# Antibody mutants against the BRCT domain of a DNA ligase

The target is the BRCT domain of DNA ligase from Francisella tularensis subsp. holarctica.

Target sequence: AYNESFTGKTVVITGSFENYGRTELTQLLKSIGAKVTSSVSKKTDMVICGDNAGSKLTKAQELGVEVILEDNLKDLL

Starting antibody Fv, numbered sequentially along each chain: VH: QVQLVQSGAEVKKPGSSVKVSCKASGGIFRYFVIHWVRQAPGQGLEWMGEIEASNGGADYNQRFKGRVTITADESTSTAYMELSSLRSEDTAVYYCARNGDSLYRTAFAIWGQGTLVTVSS VL: DIVMTQTPLSLSVTPGQPASISCRSSQSLVDSKGDNNLHWYLQKPGQSPQLLIYEASNRFSGVPDRFSGSGSGTDFTLKISRVEAEDVGVYYCMQDVEIPITFGQGTKLEIK

Computed backbone of the complex, before any changes:
Amino acid sequence: AYNESFTGKTVVITGSFENYGRTELTQLLKSIGAKVTSSVSKKTDMVICGDNAGSKLTKAQELGVEVILEDNLKDLL
Amino acid sequence: QVQLVQSGAEVKKPGSSVKVSCKASGGIFRYFVIHWVRQAPGQGLEWMGEIEASNGGADYNQRFKGRVTITADESTSTAYMELSSLRSEDTAVYYCARNGDSLYRTAFAIWGQGTLVTVSS
Amino acid sequence: DIVMTQTPLSLSVTPGQPASISCRSSQSLVDSKGDNNLHWYLQKPGQSPQLLIYEASNRFSGVPDRFSGSGSGTDFTLKISRVEAEDVGVYYCMQDVEIPITFGQGTKLEIK
């Protein structure tokens, strides 16, 4: 089932998640229409951050890319 | 300028494991995402996975599920790839690589020199 | 997973003549910003791969202008306007629009 918030969006994951493994979250996002990529750029639509987010979060903030926290992710799914 | 220097060639027996290192110089290591790509003799390139150096978050190609572990040590600016339960078909050159440092993705602009791992009985 | 298919797999070219290599993907490589996430590498004999073209058509720093890339969506082409001896090696296309990152099977260029 596609989700309007994610369909066709370029999404990057950073950090660790309480409710998901990274592979699990990647597959979930792809199943609802997202393109999950490995690096943040000006082309990235959003960065999904778990605990201990690293340089991908720093890059997102520098580039003005939307950041979604795990708690907010639940509301969008 | 950023350089990636890998550990030397290894010969391993089936069933064992290997850990290849990739030392970065230049740049700020904790900002790197390091990728691992392998190439069997006479064959093409195969992406194995990646690691975010700053937090150790890793993503893996499902083809290697359970056998590959990618880690990073910020204090030595070194990334590692460990492949376990080795088989003869794991004989390959193993490369580390990273994207160029730009506002736009520039694919793998920087590559290590490669590490030959030979698996034989 | 996105499958990348290159044609031809082998190419023998007289020095000074043009060469053309095709790469086709099983899914569109266009991102939400309209850019193509398709890249070309050359692996010369005994060396690591080196980046030639990024995002379908942009030459990487130091790459001679006889190399050009074109295409969009699922069909992409790498062209060499005049092949030189130093161009010998295996050419790979790669997508990074999503993980897992995948490569074409390679095109070996030889001088005849």

All structures and outcomes here are computed predictions, and none has been confirmed by experiment.

## The VH loops and VL CDR3

VH Val33 lies at the edge of contact with target Ser38 and Lys56. True or false: compared with the starting design, our first baseline, VH Val33 to Lys changes binding very little.

Prediction: False; binding deteriorates. The mutant cannot be placed reliably on the target, so its contacts are unknown. A positive charge may be unwelcome so near target Lys56.

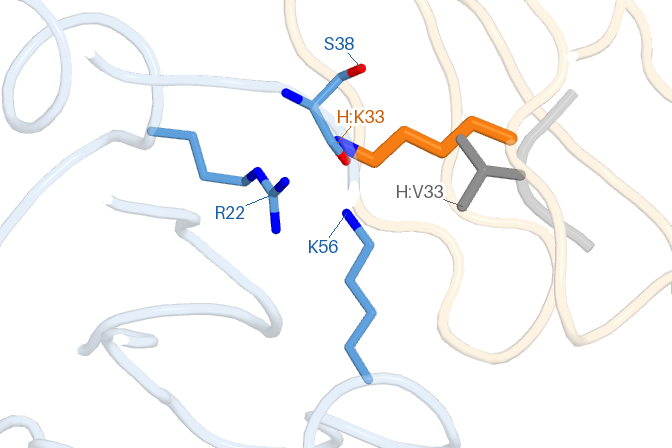
VH Val33 to Lys beside target Arg22, Ser38 and Lys56, with the old side chain gray, the new one orange and target residues blue. In every panel, a dashed line is a polar contact in that particular model; a bond that most other predictions lack is treated as absent in the text.

VH Arg30 grazes target Ser55, while VH Ser54 rests against target Gly54 and hydrogen-bonds to the Ser55 backbone. Were the binder to carry VH Arg30 to Thr and VH Ser54 to Arg, how would it fare?

Prediction: Likely worse than the baseline. No dependable structure emerges. Arginine may be too large for the serine's place against the target backbone, although either mutation could be responsible.

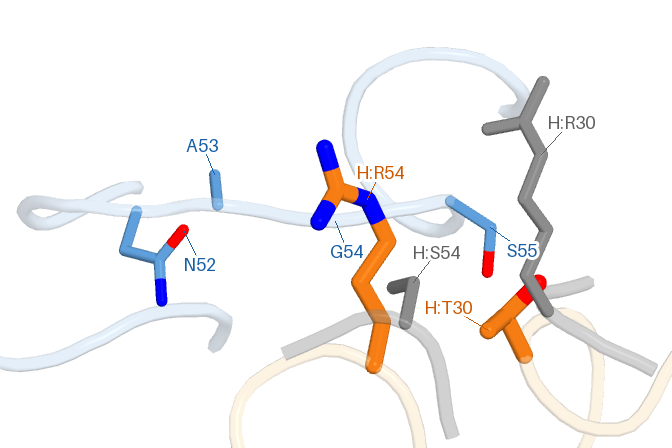
VH Ser54 to Arg and VH Arg30 to Thr, with target Asn52, Ala53, Gly54 and Ser55.

VL Val97 makes only glancing contact with target Lys35, Val36 and Thr37. In terms of binding, is VL Val97 to Tyr an improvement or a regression?

Prediction: A regression. The mutant's position on the target is uncertain, but a bulky ring could plausibly crowd the place where this loop meets the target.

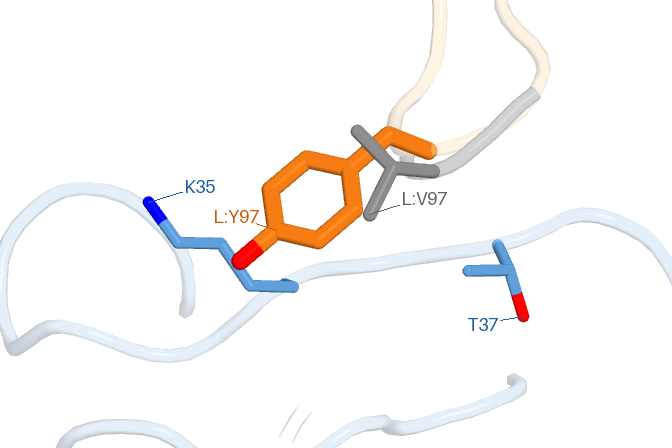
VL Val97 to Tyr, with target Lys35 and Thr37.

VH Glu52 hydrogen-bonds to target Thr14 and the backbone of Ser55 and Lys56, and lies against target Gly54 and Lys56. How does VH Glu52 to Asp change affinity?

Prediction: Probably leaves it about unchanged, and the baseline keeps glutamate. The shorter acid gives up the bond to target Thr14 but bonds to Ser55 and still touches Lys56. New hydrogen bonds from VH Arg30, Asn55 and Ala58 may offset the losses, which include the bond from VH Asn99 to target Ser39.

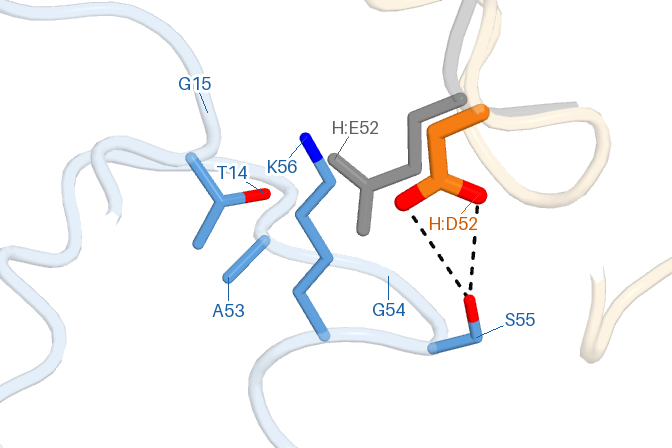
VH Glu52 to Asp, with target Thr14, Gly54, Ser55 and Lys56 among the surrounding residues.

VH Leu103 leans on target Lys42, and VL Glu98 lies against target Lys35, forming a salt bridge. Would you expect VH Leu103 to His together with VL Glu98 to Tyr to destabilise the complex?

Prediction: Yes, the complex is likely destabilised. Its structure is too uncertain to read contacts from. Removing the acid that pairs with target Lys35 is a reasonable suspect, but the two effects cannot be separated.

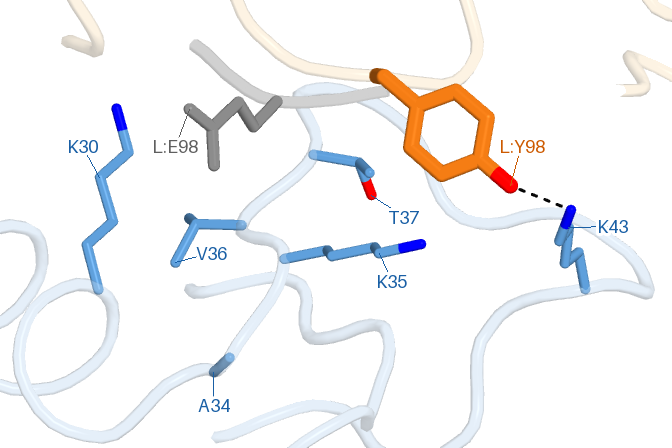
VL Glu98 to Tyr, with target residues including Lys30, Lys35 and Val36.

Now VH Leu103, which touches target Lys42, changes alone. True or false: compared with the baseline, VH Leu103 to Asn changes binding very little.

Prediction: True, and leucine stays. The asparagine only brushes target Ser41 and Lys59, which suggests that the leucine's hydrophobic contact contributes little.

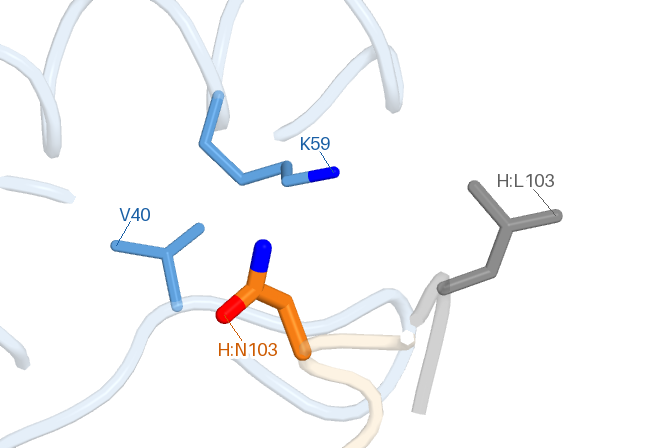
VH Leu103 to Asn, with target Val40 and Lys59 and the old binder overlaid on the new pose.

## VH CDR2 and its surroundings

VH Gly57, having no side chain, scarcely reaches target Arg22. Were the binder to carry VH Gly57 to Ile, how would it fare against the target?

Prediction: Likely far better, and this mutant becomes the baseline. The isoleucine settles against target Gly15 and Arg22, probably filling space that glycine leaves empty. Exposed backbone and the carbon stem of an arginine can both accept a hydrophobic neighbour. Elsewhere, the VL Asp96 backbone gains a hydrogen bond to target Thr37, and VL Glu98 meets target Lys30. VH Asn99 loses its bond to target Ser39, and VL Asp31 leaves target Lys43.

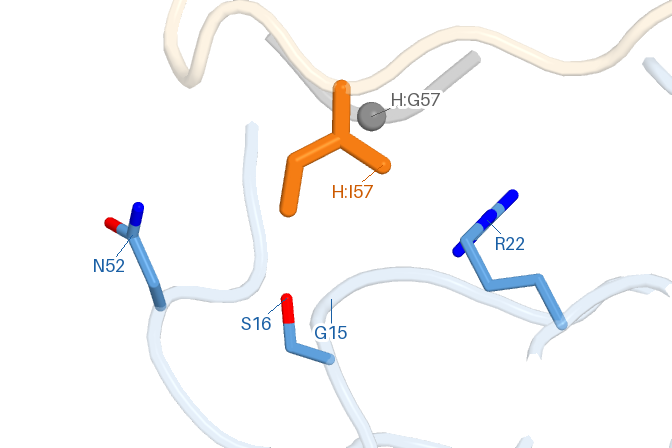
VH Gly57 to Ile, with target Gly15, Ser16, Arg22 and Asn52.

VH Tyr31 skims target Ser55, while VH Glu50 touches target Ser38 and forms a salt bridge with Lys56. Is VH Tyr31 to Leu plus VH Glu50 to Arg an improvement or a regression in binding?

Prediction: A large regression, with no trustworthy binding geometry. The charge reversal probably replaces attraction to target Lys56 with repulsion, though the leucine may contribute too.

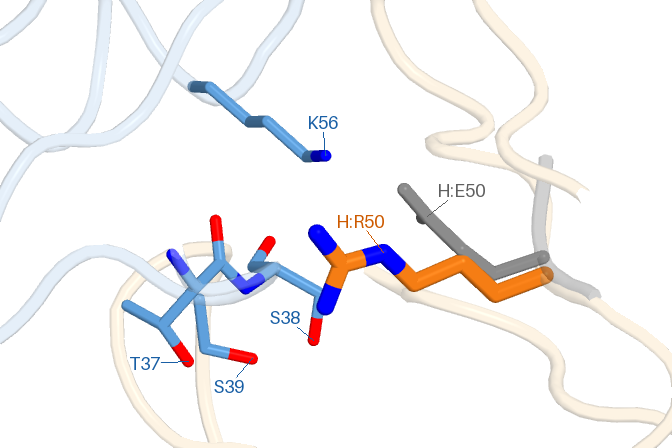
VH Glu50 to Arg, overlaid on the earlier design's pose, with target Thr37, Ser38, Ser39 and Lys56.

## VL CDR3 and CDR1

VL Asp96 hydrogen-bonds through its backbone to target Thr37. How does VL Asp96 to Thr change affinity?

Prediction: Probably lowers it greatly. Yet the backbone bond survives, and VH Asn99 regains its bond to target Ser39. The contacts do not explain this result.

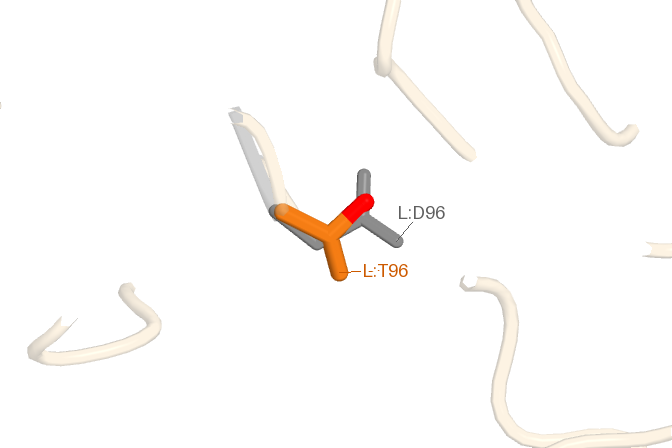
VL Asp96 to Thr, with no target residue near enough to draw.

VL Lys33 lies alongside target Lys43. Would you expect VL Lys33 to Pro to destabilise the complex?

Prediction: Yes, it likely does. Proline keeps that contact and VH Ile57 gains one with target Ser16, but VL Asp96 and Ile99 both lose their hold on target Thr37. Proline's restricted backbone may reshape its loop and disturb the neighbouring one.

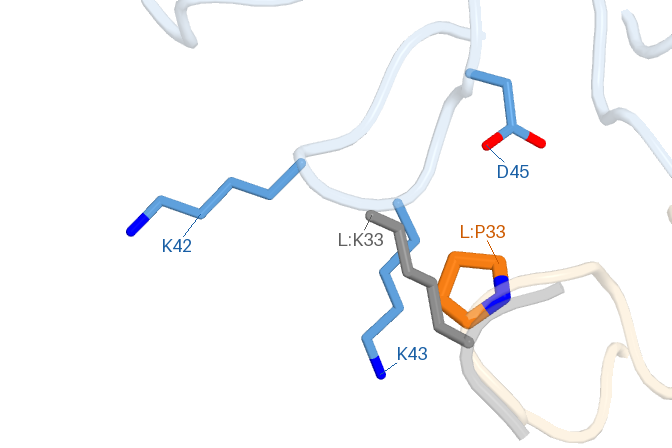
VL Lys33 to Pro, with target Lys42, Lys43 and Asp45.

## The VH loops facing target Asn52 and Ser39

VH Phe32 has marginal contact with target Ser55. VH Asn55 hydrogen-bonds to the backbone of target Asn52 and sits against Gly54. True or false: VH Phe32 to Asn with VH Asn55 to His changes binding very little.

Prediction: False; binding deteriorates sharply. The complex cannot be modelled with confidence. Histidine may fit poorly against the target backbone, or losing the phenylalanine may unsettle VH CDR1; neither mutation is tested alone.

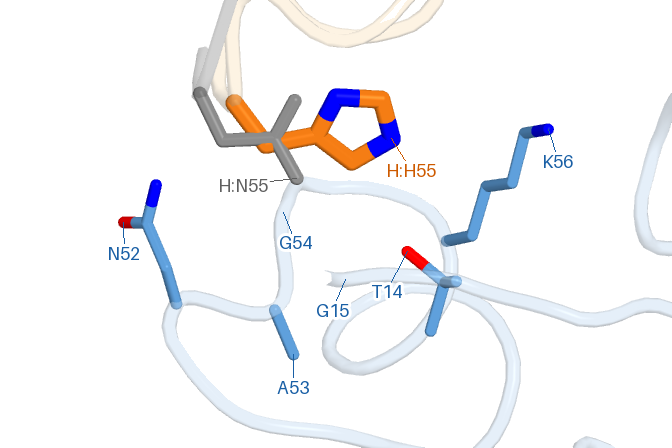
VH Asn55 to His, with target residues including Asn52, Ala53 and Gly54.

In this baseline, VH Asn99 has no consistent contact with the target. Were the binder to carry VH Asn99 to Phe, how would it fare?

Prediction: Likely better, so it joins VH Ile57 in the baseline. The ring packs against target Ser39, VH Leu103 gains a backbone-to-backbone hydrogen bond with target Lys42, and VH Tyr104 meets target Lys43. The bond from VL Asp96 to target Thr37 is lost. The larger side chain may both fill a gap and help seat VH CDR3.

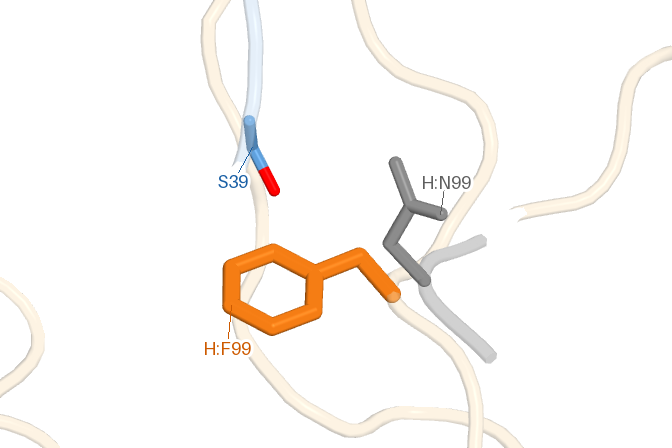
VH Asn99 to Phe, with target Ser39.

## The acidic residues of VL

VL Glu55 forms a salt bridge with target Lys43. VL Glu98 touches target Lys30 and Lys35, now pairing its charge with Lys30. Is VL Glu55 to Trp plus VL Glu98 to Asn an improvement or a regression in binding?

Prediction: A regression. Tryptophan lies against target Lys43, while asparagine touches target Lys35 and bonds to the Val36 backbone. Both salt bridges disappear, as do the contacts of VL Gln27 with target Lys35 and VH Ser54 with target Gly54. Neutral contacts seem a poor substitute for charge pairing here, though each mutation's share is unknown.

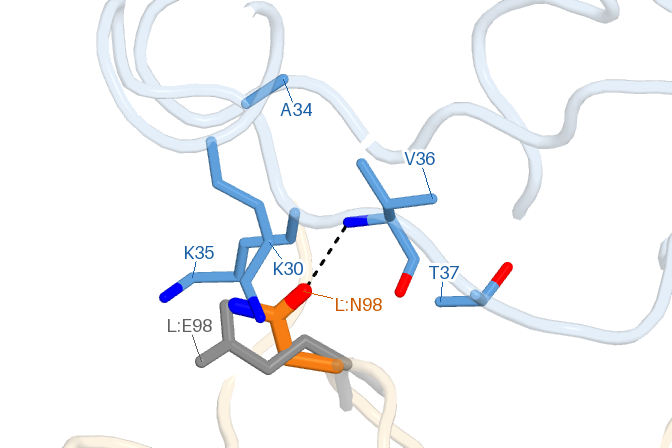
VL Glu98 to Asn, with target Lys30, Ala34, Lys35, Val36 and Thr37.

With VH Phe99 in place, VL Asp96 only grazes target Thr37. How does VL Asp96 to Thr change affinity in this setting?

Prediction: Probably leaves it about unchanged, and aspartate stays. The threonine backbone bonds to target Thr37, while VH Ser54 loses contact with target Gly54 and VH Leu103 with target Lys42. The same mutation fares far worse without VH Phe99, so its effect appears to depend on the rest of the interface.

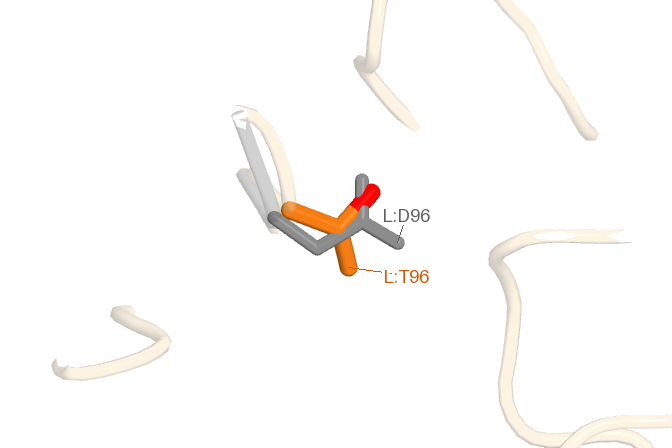
VL Asp96 to Thr, with no target residue within drawing range.

## VH CDR3 and CDR1

VH Arg105 rests on target Ser39 and Ser41. Would you expect VH Arg105 to Ile to destabilise the complex?

Prediction: No, stability likely stays about the same, and the baseline is kept. Isoleucine makes no lasting target contact. Target Lys43 loses its contact with VH Tyr104 and its salt bridge with VL Asp35, but gains a hydrogen bond with VH Thr106 and packing with VL Glu55. VH Leu103 also reaches target Leu63. These exchanges may cancel out.

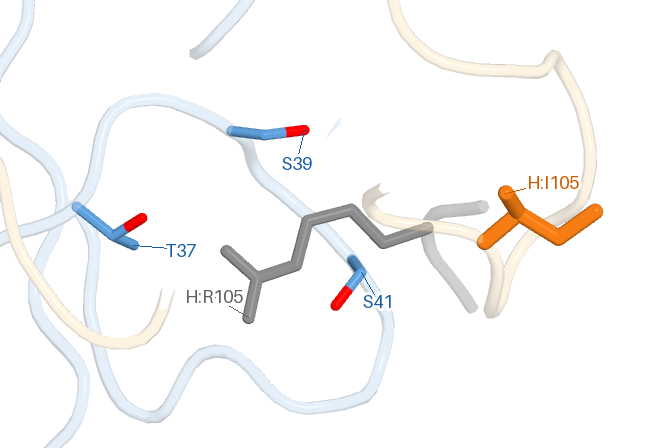
VH Arg105 to Ile, with target Thr37, Ser39 and Ser41.

VH Tyr31 lightly touches target Ser55, and VH Ala109 has no regular target partner. True or false: VH Tyr31 to Glu with VH Ala109 to Val changes binding very little.

Prediction: False; binding improves, and both mutations enter the baseline. The contacts stay the same and offer no explanation. Glutamate might suit the lysine-rich target from a distance, or valine might steady the base of VH CDR3, but neither can be credited alone.

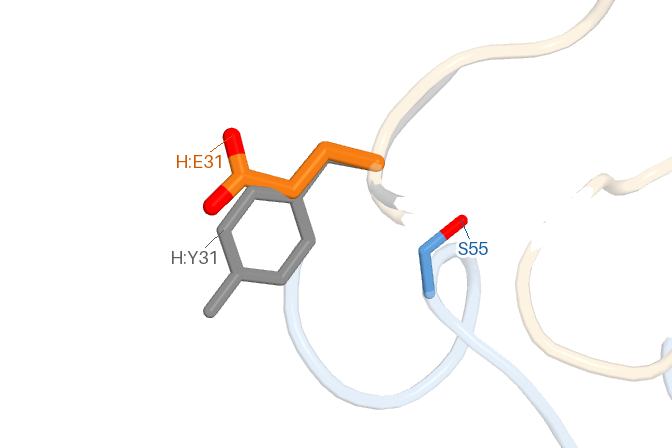
VH Tyr31 to Glu, with target Ser55.

VH Leu103 shares a backbone-to-backbone hydrogen bond with target Lys42. Were the binder to carry VH Leu103 to Pro, how would it fare?

Prediction: Likely on par with the baseline, which keeps leucine. Proline has no persistent target contact, and VH Tyr104 leaves target Lys43. These contacts therefore appear dispensable.

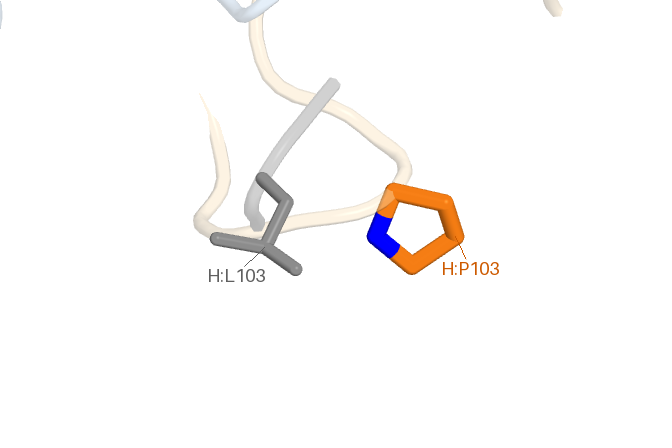
VH Leu103 to Pro, with the old binder overlaid on the new pose and no target residue close enough to draw.

## The whole interface

The best design carries four VH mutations: Tyr31 to Glu, Gly57 to Ile, Asn99 to Phe and Ala109 to Val. It is predicted to bind far better than the start, and its interface is modelled with confidence.

Final sequence: VH: QVQLVQSGAEVKKPGSSVKVSCKASGGIFREFVIHWVRQAPGQGLEWMGEIEASNGIADYNQRFKGRVTITADESTSTAYMELSSLRSEDTAVYYCARFGDSLYRTAFVIWGQGTLVTVSS VL: DIVMTQTPLSLSVTPGQPASISCRSSQSLVDSKGDNNLHWYLQKPGQSPQLLIYEASNRFSGVPDRFSGSGSGTDFTLKISRVEAEDVGVYYCMQDVEIPITFGQGTKLEIK

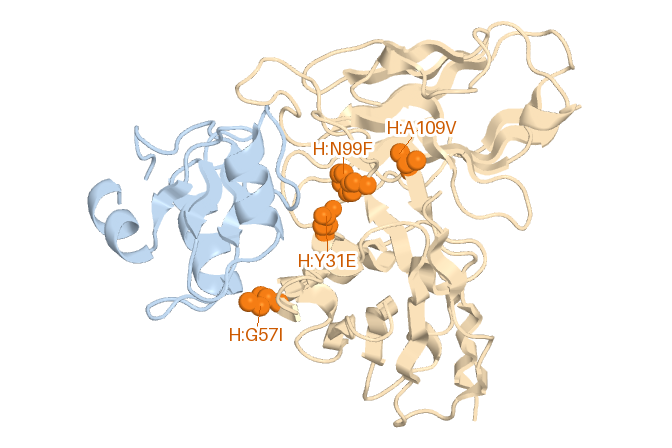
The final complex, with the target pale blue, the binder pale orange and side chains that differ from the start as orange spheres.

The predictions favor acidic side chains opposite this target's basic ones. VH Glu50 pairs with target Lys56, VH Asp59 with target Arg22, VL Asp35 and Glu55 with target Lys43, and VL Glu98 with target Lys30. VL Lys33 supplies the reverse pairing with target Asp45.

They also favor hydrophobic bulk at particular sites: VH Ile57 against target Gly15 and Arg22, and VH Phe99 against target Ser39. VL Ile99, never varied, covers target Thr26, Val36 and Thr37. Along the target loop from Asn52 to Lys56, polar VH Glu52, Ser54 and Asn55 supply hydrogen bonds to the backbone. VH position 52 accepts either acid, and VH positions 103 and 105 tolerate the single mutations tried.

The predictions argue against lysine at VH 33, tyrosine at VL 97, proline at VL 33 and, without VH Phe99, threonine at VL 96. Less directly, since the evidence comes from double mutants, they discourage enlarging VH Ser54 or Asn55 and removing the acids that face target lysines.